# Designing a minibinder for UPF0102 protein F2721_07800

The target is UPF0102 protein F2721_07800 from Actinomycetota.

Target sequence: MGLGHVPQEPIRSEGTHPQFQRRQRRRVASRRLNRNQQGLEPAHNQSLGAWGEDLATQWYTDHGYVIVQRNWRCSDGEIDIIAMIEKTLVMCEVKTRATADFGSPALAVGIAKQHRLRKLAGLWLAQNPGNHHAIRFDVAAVVGPREKPLIDIFEAAF

Starting binder sequence: MKYYYSNSDLSEEDKEEIEEKLEEADYFIIPKDDGGVRLVLFSGGAVFIYQFATLEEIEELLEYLEEENDPADDRIIEVLEEYLEEQ

In silico complex, binder last:
């Protein structure tokens, strides 16, 4: 399983802005995940966030990604999902909500969080060197109810 | 290519310019032809590209960094402040 990592000094970083530019370019790559066929036993004892991460993980594996690590944590924060496809590393932030509204501003990742995620990605990469890969930051929007979940992946959200 | 790039719409010429500047600095700004700017940060073997369409977006990041007051962000703050002073 993933190992805890020594936090390092965060890199200086920040992306910009609301998702409006990224949503236009990225929605083409998104697929909605239909209900879990075993809806009899949704993760009732599981926190909403953990449930959303499981669904996002399933989306990535169903779409050909390899899951590199989940819930990587250091003193500066956490990256929810780290995945890879065709030499592209993907750092995914999972946003989970109980009500259906994928287009709301609450799904955007603000400048502060974008900056933190870039710093965390730099720390992770320093501890996990590899060949030349592209790096991509995604947002997974997961919406209940748990028996009929909806998921939308905003690829390269920032 | 020998660098990871974060998702960005860079031409090969842009990447060549960035890679030359990376020999001298890990943090810098490159103006875009359309009036926006890119902030480039190299860390962990990756080149992270921030795209700012307006000066207000830069000021918003700077305000956040100043509120957080994390010493790790001091160099980014310097780069952003120098750019804003030139505008």
């Amino acid at each position: 399983m993933g190992l805890g990592h020594v936090p390092q000094e965060p890199i200086r970083s920040e992306g910009t802005h609301p998702q409006f530019q990224r949503r236009q370019r990225r929605r083409v790559a998104s697929r909605r995940l239909n209900r879990n066929q075993q809806g009899l036993e949704p993760a009732h004892n599981q926190s909403l966030g953990a449930w959303g991460e499981d669904l996002a993980t399933q989306w990535y594996t169903d779409h050909g990604y390899v899951i590199v690590q989940r819930n990587w944590r250091c003193s500066d924060g956490e990256i929810d999902i780290i995945a890879m496809i065709e030499k592209t590393l993907v750092m995914c932030e999972v946003k989970t909500r109980a009500t259906a509204d994928f287009g709301s501003p609450a799904l955007a990742v603000g400048i502060a969080k974008q900056h933190r995620l870039r710093k965390l990605a730099g720390l992770w990469l320093a501890q996990n060197p590899g060949n030349h890969h592209a790096i991509r930051f995604d947002v997974a929007a997961v919406v209940g109810p748990r028996e009929k979940p909806l998921i939308d992946i905003f690829e390269a959200a920032f | 290519m020998k660098y990871y790039y974060s998702n960005s719409d860079l031409s090969e010429e842009d990447k060549e310019e960035i890679e030359e500047k990376l020999e001298e600095a890990d943090y810098f700004i490159i103006p875009k032809d359309d009036g926006g700017v890119r902030l480039v940060l190299f860390s962990g073997g990756a080149v992270f590209i921030y795209q700012f369409a307006t000066l207000e977006e830069i000021e918003e990041l700077l305000e956040y960094l100043e509120e957080e007051n994390d010493p790790a962000d001091d160099r980014i703050i310097e780069v952003l402040e120098e750019y804003l002073e030139e505008q």

All structures and binding effects here come from computation, not from measurement.

## The binder's strands, helices and outlying loops

Problem: What do Q51V in the binder's third strand and I76V in its third helix do together?

Solution: Predicted binding stays about the same. Position 51 has no lasting target contact with either side chain, and the shorter V76 gives up only a faint touch on target H115. The starting binder remains the working design.

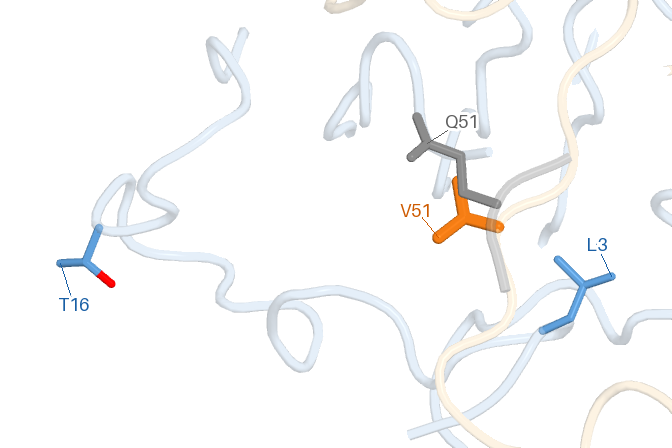
Q51V near target L3 and T16, with the old side chain gray, the new one orange and target residues blue. Only one of the repeated predictions is pictured each time, with dashes for its possible hydrogen bonds; a bond that most other predictions lack is treated as absent in the text.

Problem: What follows from G44V in a binder loop?

Solution: The change is predicted to leave binding much as it was, and is not kept. Glycine grazes target G122, L125 and A126, whereas valine rests against A126. The binder also shifts and its Y4 loses target H133, which may offset the new packing.

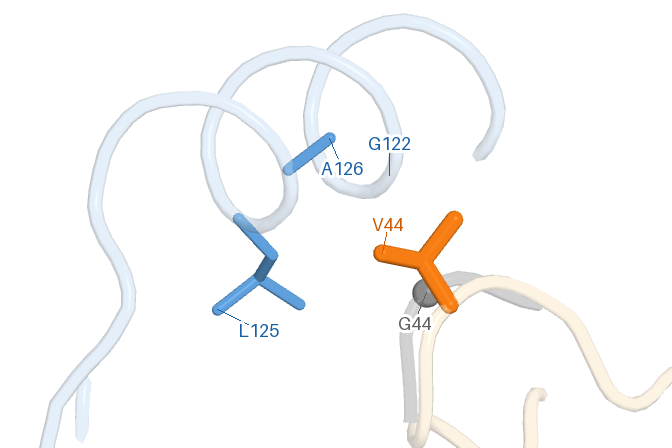
G44V beside target G122, L125 and A126, with the old binder overlaid on the new pose.

Problem: How does a variant with L41H in the second strand and L61M in the second helix fare?

Solution: It is predicted to impair binding and is dropped. Methionine keeps leucine's packing against target I111 and H115, H41 newly brushes target K119, and binder Y64 gains target H115. These contacts do not explain the decline.

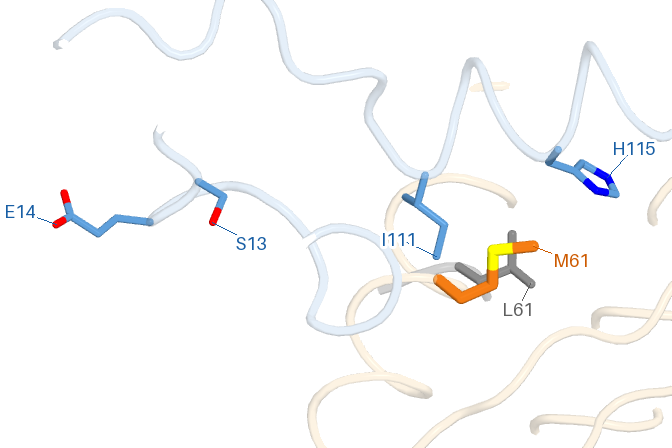
L61M with target S13, E14, I111 and H115.

Problem: What does the loop change S11T do?

Solution: Little difference in binding is predicted, so S11 stays. The binder moves, but neither serine nor threonine steadily engages the target.

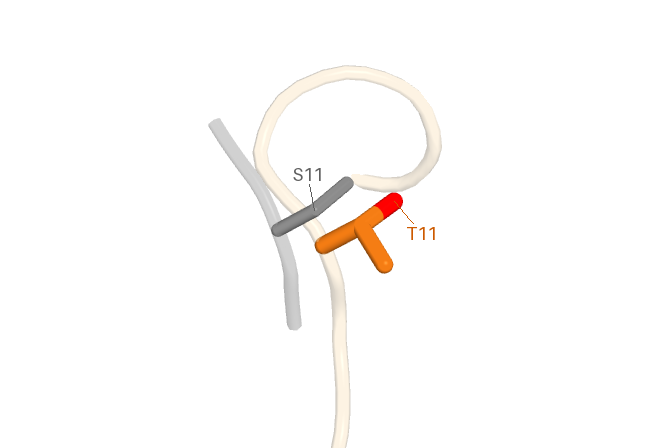
S11T, with no target residue near enough to draw.

Problem: What happens with K2E near the binder's N terminus and I76M in its third helix?

Solution: Predicted binding holds level, and neither change is kept. Methionine lies against target H115, which isoleucine only skims, without evident benefit. The charge reversal at position 2 has no steady partner on the target.

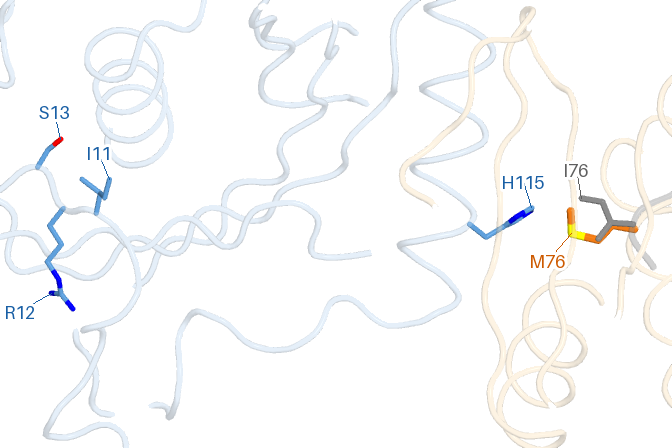
I76M with target I11, R12, S13 and H115.

Problem: How does K2A alone compare?

Solution: It too is predicted to have little effect on binding. Neither lysine nor alanine holds a target contact, suggesting that this charge matters little. The working design is still the starting binder.

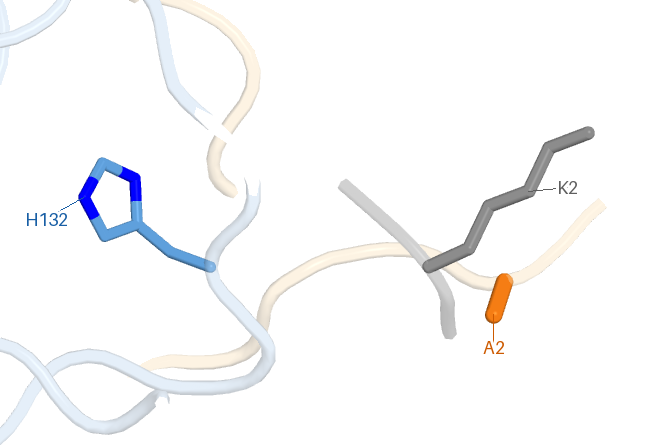
K2A near target H132.

Problem: What is the effect of L39K in the second strand?

Solution: Lysine is predicted to impair binding, so L39 stays. Neither residue steadily contacts the target, but the binder shifts and its Y4 loses target H133. A charge replacing a hydrophobic side chain may disturb the binder's own fold.

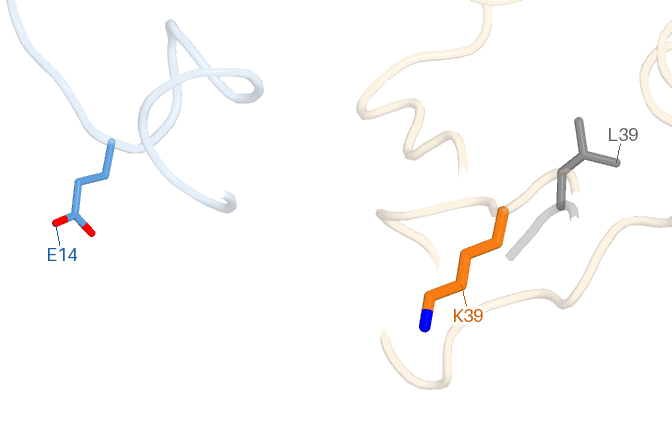
L39K near target E14.

## The binder's N-terminal loop

Problem: What comes of pairing Y4S in this loop with I58V in the second helix?

Solution: The pair is predicted to improve binding greatly, and this variant becomes the working design. Tyrosine lies across target L125, N131, H132 and H133 and hydrogen-bonds to the G130 backbone. With the binder repositioned, serine hydrogen-bonds to the backbone and side chain of target H132 and sits against H133 and I135.

A smaller residue may let the loop settle nearer the target's strand. Position 58 has no lasting target contact before or after, but this variant cannot separate the two changes.

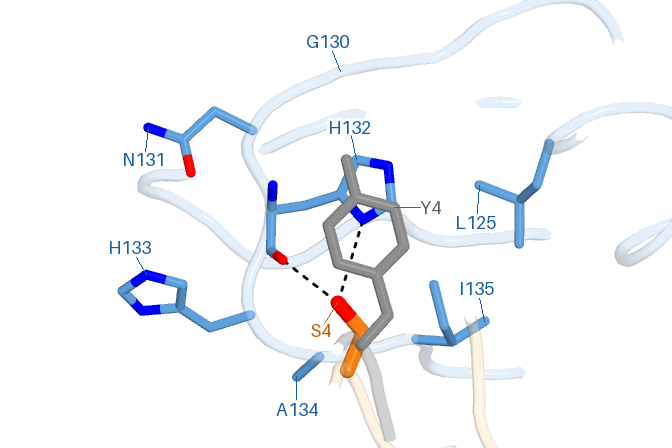
Y4S with target L125 and G130 through I135.

Problem: What does S4A do at the same position?

Solution: Alanine is predicted to improve binding further and joins V58 in the working design. Serine's hydrogen bonds disappear, and alanine nestles against target H132, H133, A134 and I135. A snug methyl group seems to suit this site better than a hydroxyl, which must shed water before it can bond there.

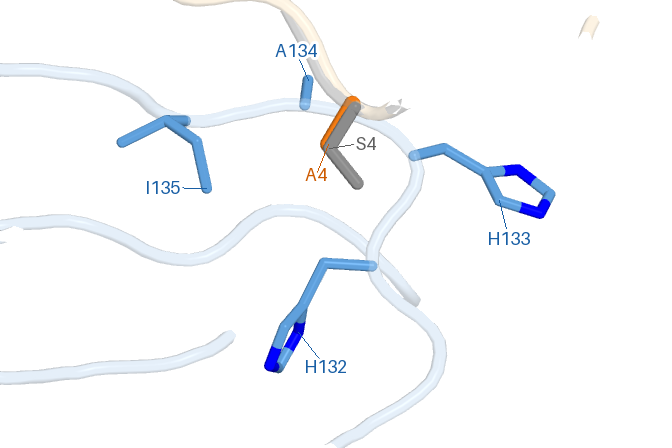
S4A with target H132, H133, A134 and I135.

Problem: How does the neighboring change Y5S fare?

Solution: It is predicted to impair binding severely, so Y5 stays. The backbone hydrogen bond to target I135 survives, but the loop rearranges: binder Y3 also bonds to I135, binder K2 meets target H132, and A4 loses target H132, H133 and A134. The tyrosine ring may help hold the loop in place.

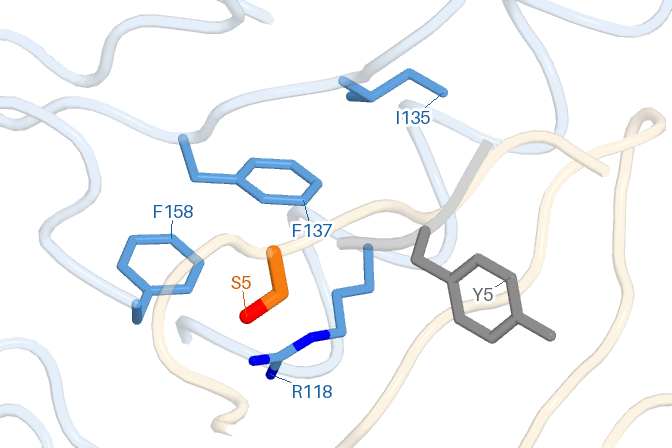
Y5S with target R118, I135, F137 and F158, the old binder overlaid on the new pose.

Problem: What about N7Y, farther along the loop?

Solution: A large loss of binding is predicted, and N7 is retained. Asparagine pairs its backbone with target I135, rests against A156 and F158, and hydrogen-bonds to the F158 backbone. Tyrosine keeps none of this, and binder K2, Y3 and A4 change partners as with Y5S. The ring is probably too bulky for a site that suits a compact amide.

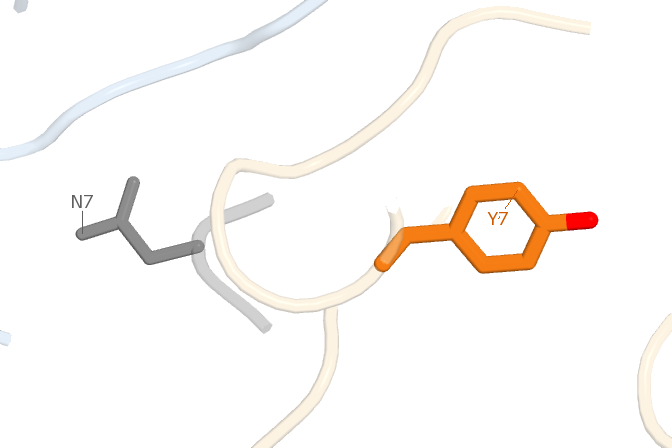
N7Y, with the old binder overlaid on the new pose and no target residue near enough to draw.

## Contacts around target K119 and H132

Problem: What does D73Y in the binder's third helix do?

Solution: This change is predicted to impair binding and is set aside. Aspartate forms a salt bridge with target K119 and a hydrogen bond with H115, while tyrosine offers only a hydrogen bond to K119. Binder A46 also loses target I135. A negative charge appears to be the better partner for the lysine.

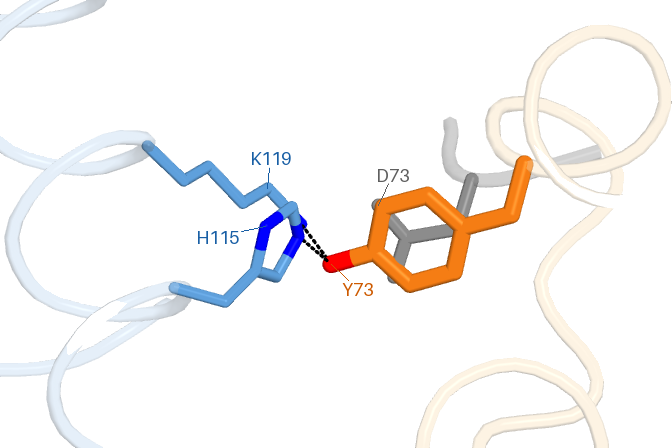
D73Y with target H115 and K119.

Problem: What results from A4Y in the N-terminal loop with R75S in the third helix?

Solution: Together they are predicted to impair binding sharply, and neither is kept. Tyrosine again bonds to the target G130 backbone and retains H132 and I135, but loses alanine's contacts with H133 and A134. Binder A46 loses target I135, while position 75 has no steady target contact either way. Bulk at position 4 is a plausible cause, though R75S may contribute.

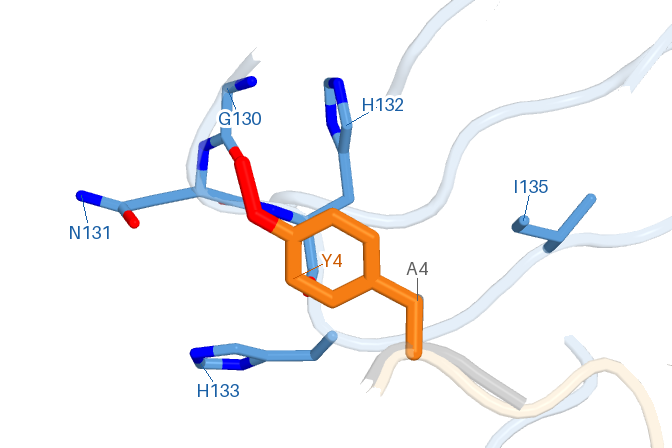
A4Y with target G130 through H133 and I135, the old binder overlaid on the new pose.

Problem: How does A4T alone compare?

Solution: Threonine is predicted to impair binding, so A4 stays. It keeps alanine's packing partners and adds a hydrogen bond to the target H132 backbone. Elsewhere, binder F48 gains target I135, binder A46 loses it, and binder N7 stops packing against target F158. Even a modest branch may nudge neighboring contacts out of place.

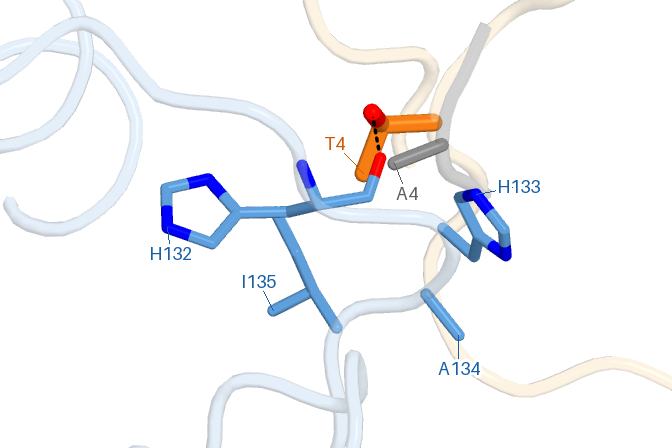
A4T with target H132, H133, A134 and I135.

## The face against the target's helix

Problem: What happens with F48V in the binder's third strand and D73E in its third helix?

Solution: The variant is predicted to impair binding greatly and is discarded. It cannot be placed reliably on the target, so its contacts are unknown. In the working design, F48 covers target R118, A121, G122 and F137, and D73 engages target H115 and K119. Valine may leave a gap, or the longer glutamate may misplace the charge.

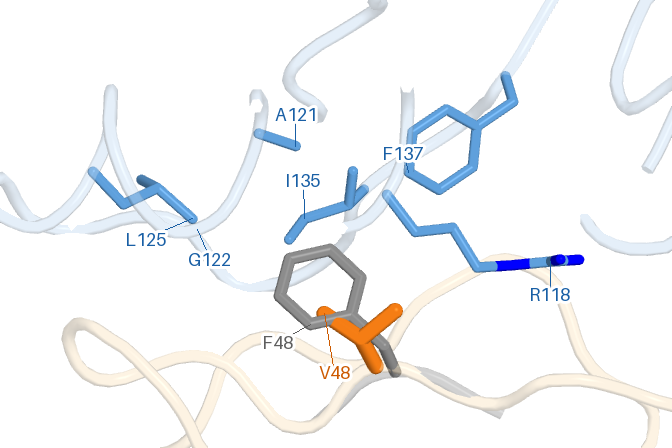
F48V with target R118, A121, G122, L125, I135 and F137.

Problem: What do I49V in the third strand and L65K in the second helix do?

Solution: Predicted binding falls steeply, and the working design stands. I49 bonds through its backbone to target R118, and L65 leans on target H115; the variant yields no trustworthy bound arrangement. Valine could supply the same backbone bond, so a charge at position 65 is the likelier cause, though neither change is tested alone.

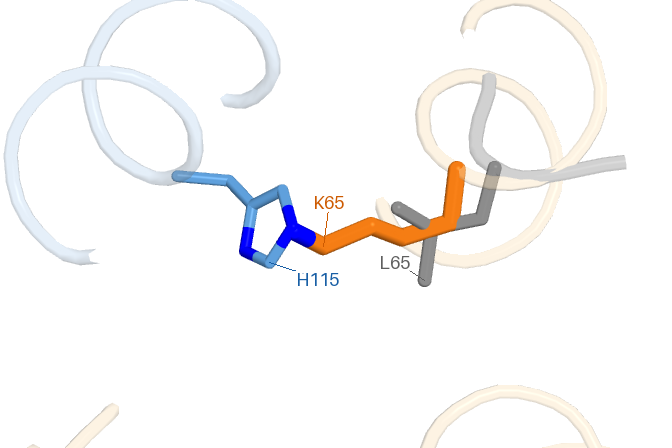
L65K near target H115, with the variant overlaid on the earlier design's pose.

Problem: How does F48D in the third strand fare with Y64R in the second helix?

Solution: The pair is predicted to impair binding severely and is not carried forward. It removes the F48 ring and also Y64, which rests on target A112 and hydrogen-bonds to R116. The variant's placement is too uncertain to assign new contacts. Aspartate may be costly to bury, and arginine may repel target R116, but their effects cannot be separated.

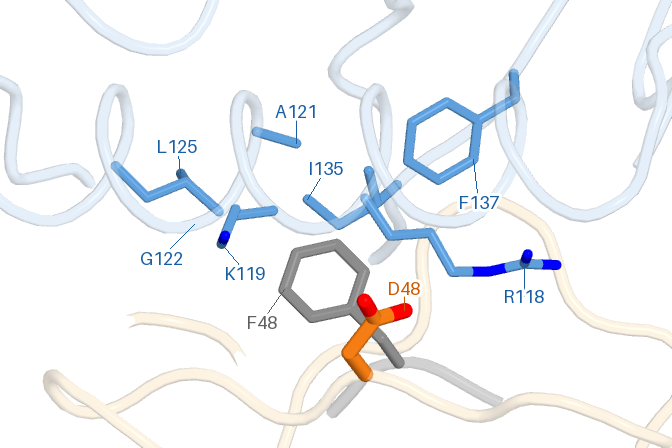
F48D with target R118, A121, G122, F137 and their neighbors, the variant overlaid on the earlier design's pose.

## The whole interface

The best design carries Y4A and I58V relative to the start, which together are predicted to improve binding greatly. Its interface is modelled with confidence.

Final binder sequence: MKYAYSNSDLSEEDKEEIEEKLEEADYFIIPKDDGGVRLVLFSGGAVFIYQFATLEEVEELLEYLEEENDPADDRIIEVLEEYLEEQ

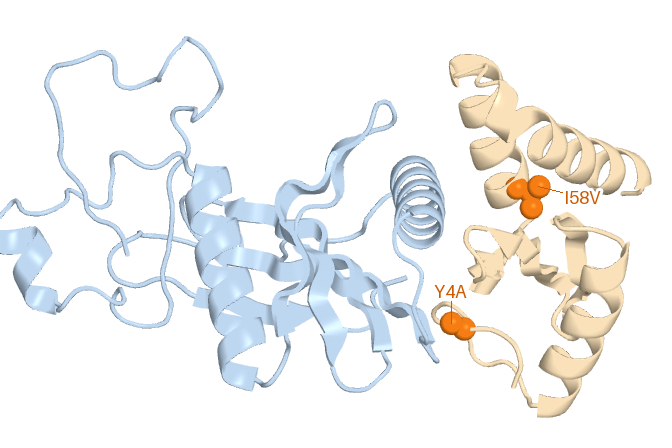
The final complex, with the target pale blue, the binder pale orange and the side chains changed by Y4A and I58V as orange spheres.

Against target H132 through I135, the predictions favor a small, nonpolar side chain at binder position 4. Alanine does better than serine or threonine despite their hydrogen bonds. Beside it, they favor tyrosine at position 5 and compact asparagine at position 7, both pairing their backbones with target I135.

Along the target's helix, the favored design places aromatic F48 over target A121 and G122, and Y50 against target H115 and R118. Hydrophobic F52, L61 and L65 cover the patch formed by target I111 and H115, Y64 meets target A112 and R116, and acidic D70 and D73 pair with target K119. Of these binder positions, only 73 is tested alone; the rest are supported by modelled contacts or paired changes.

The predictions argue against bulk at binder positions 4 and 7, shrinking Y5 to serine, losing the charge of D73 and putting lysine at position 39. Less directly, they also discourage small or charged replacements for F48 and positive charges at positions 64 and 65.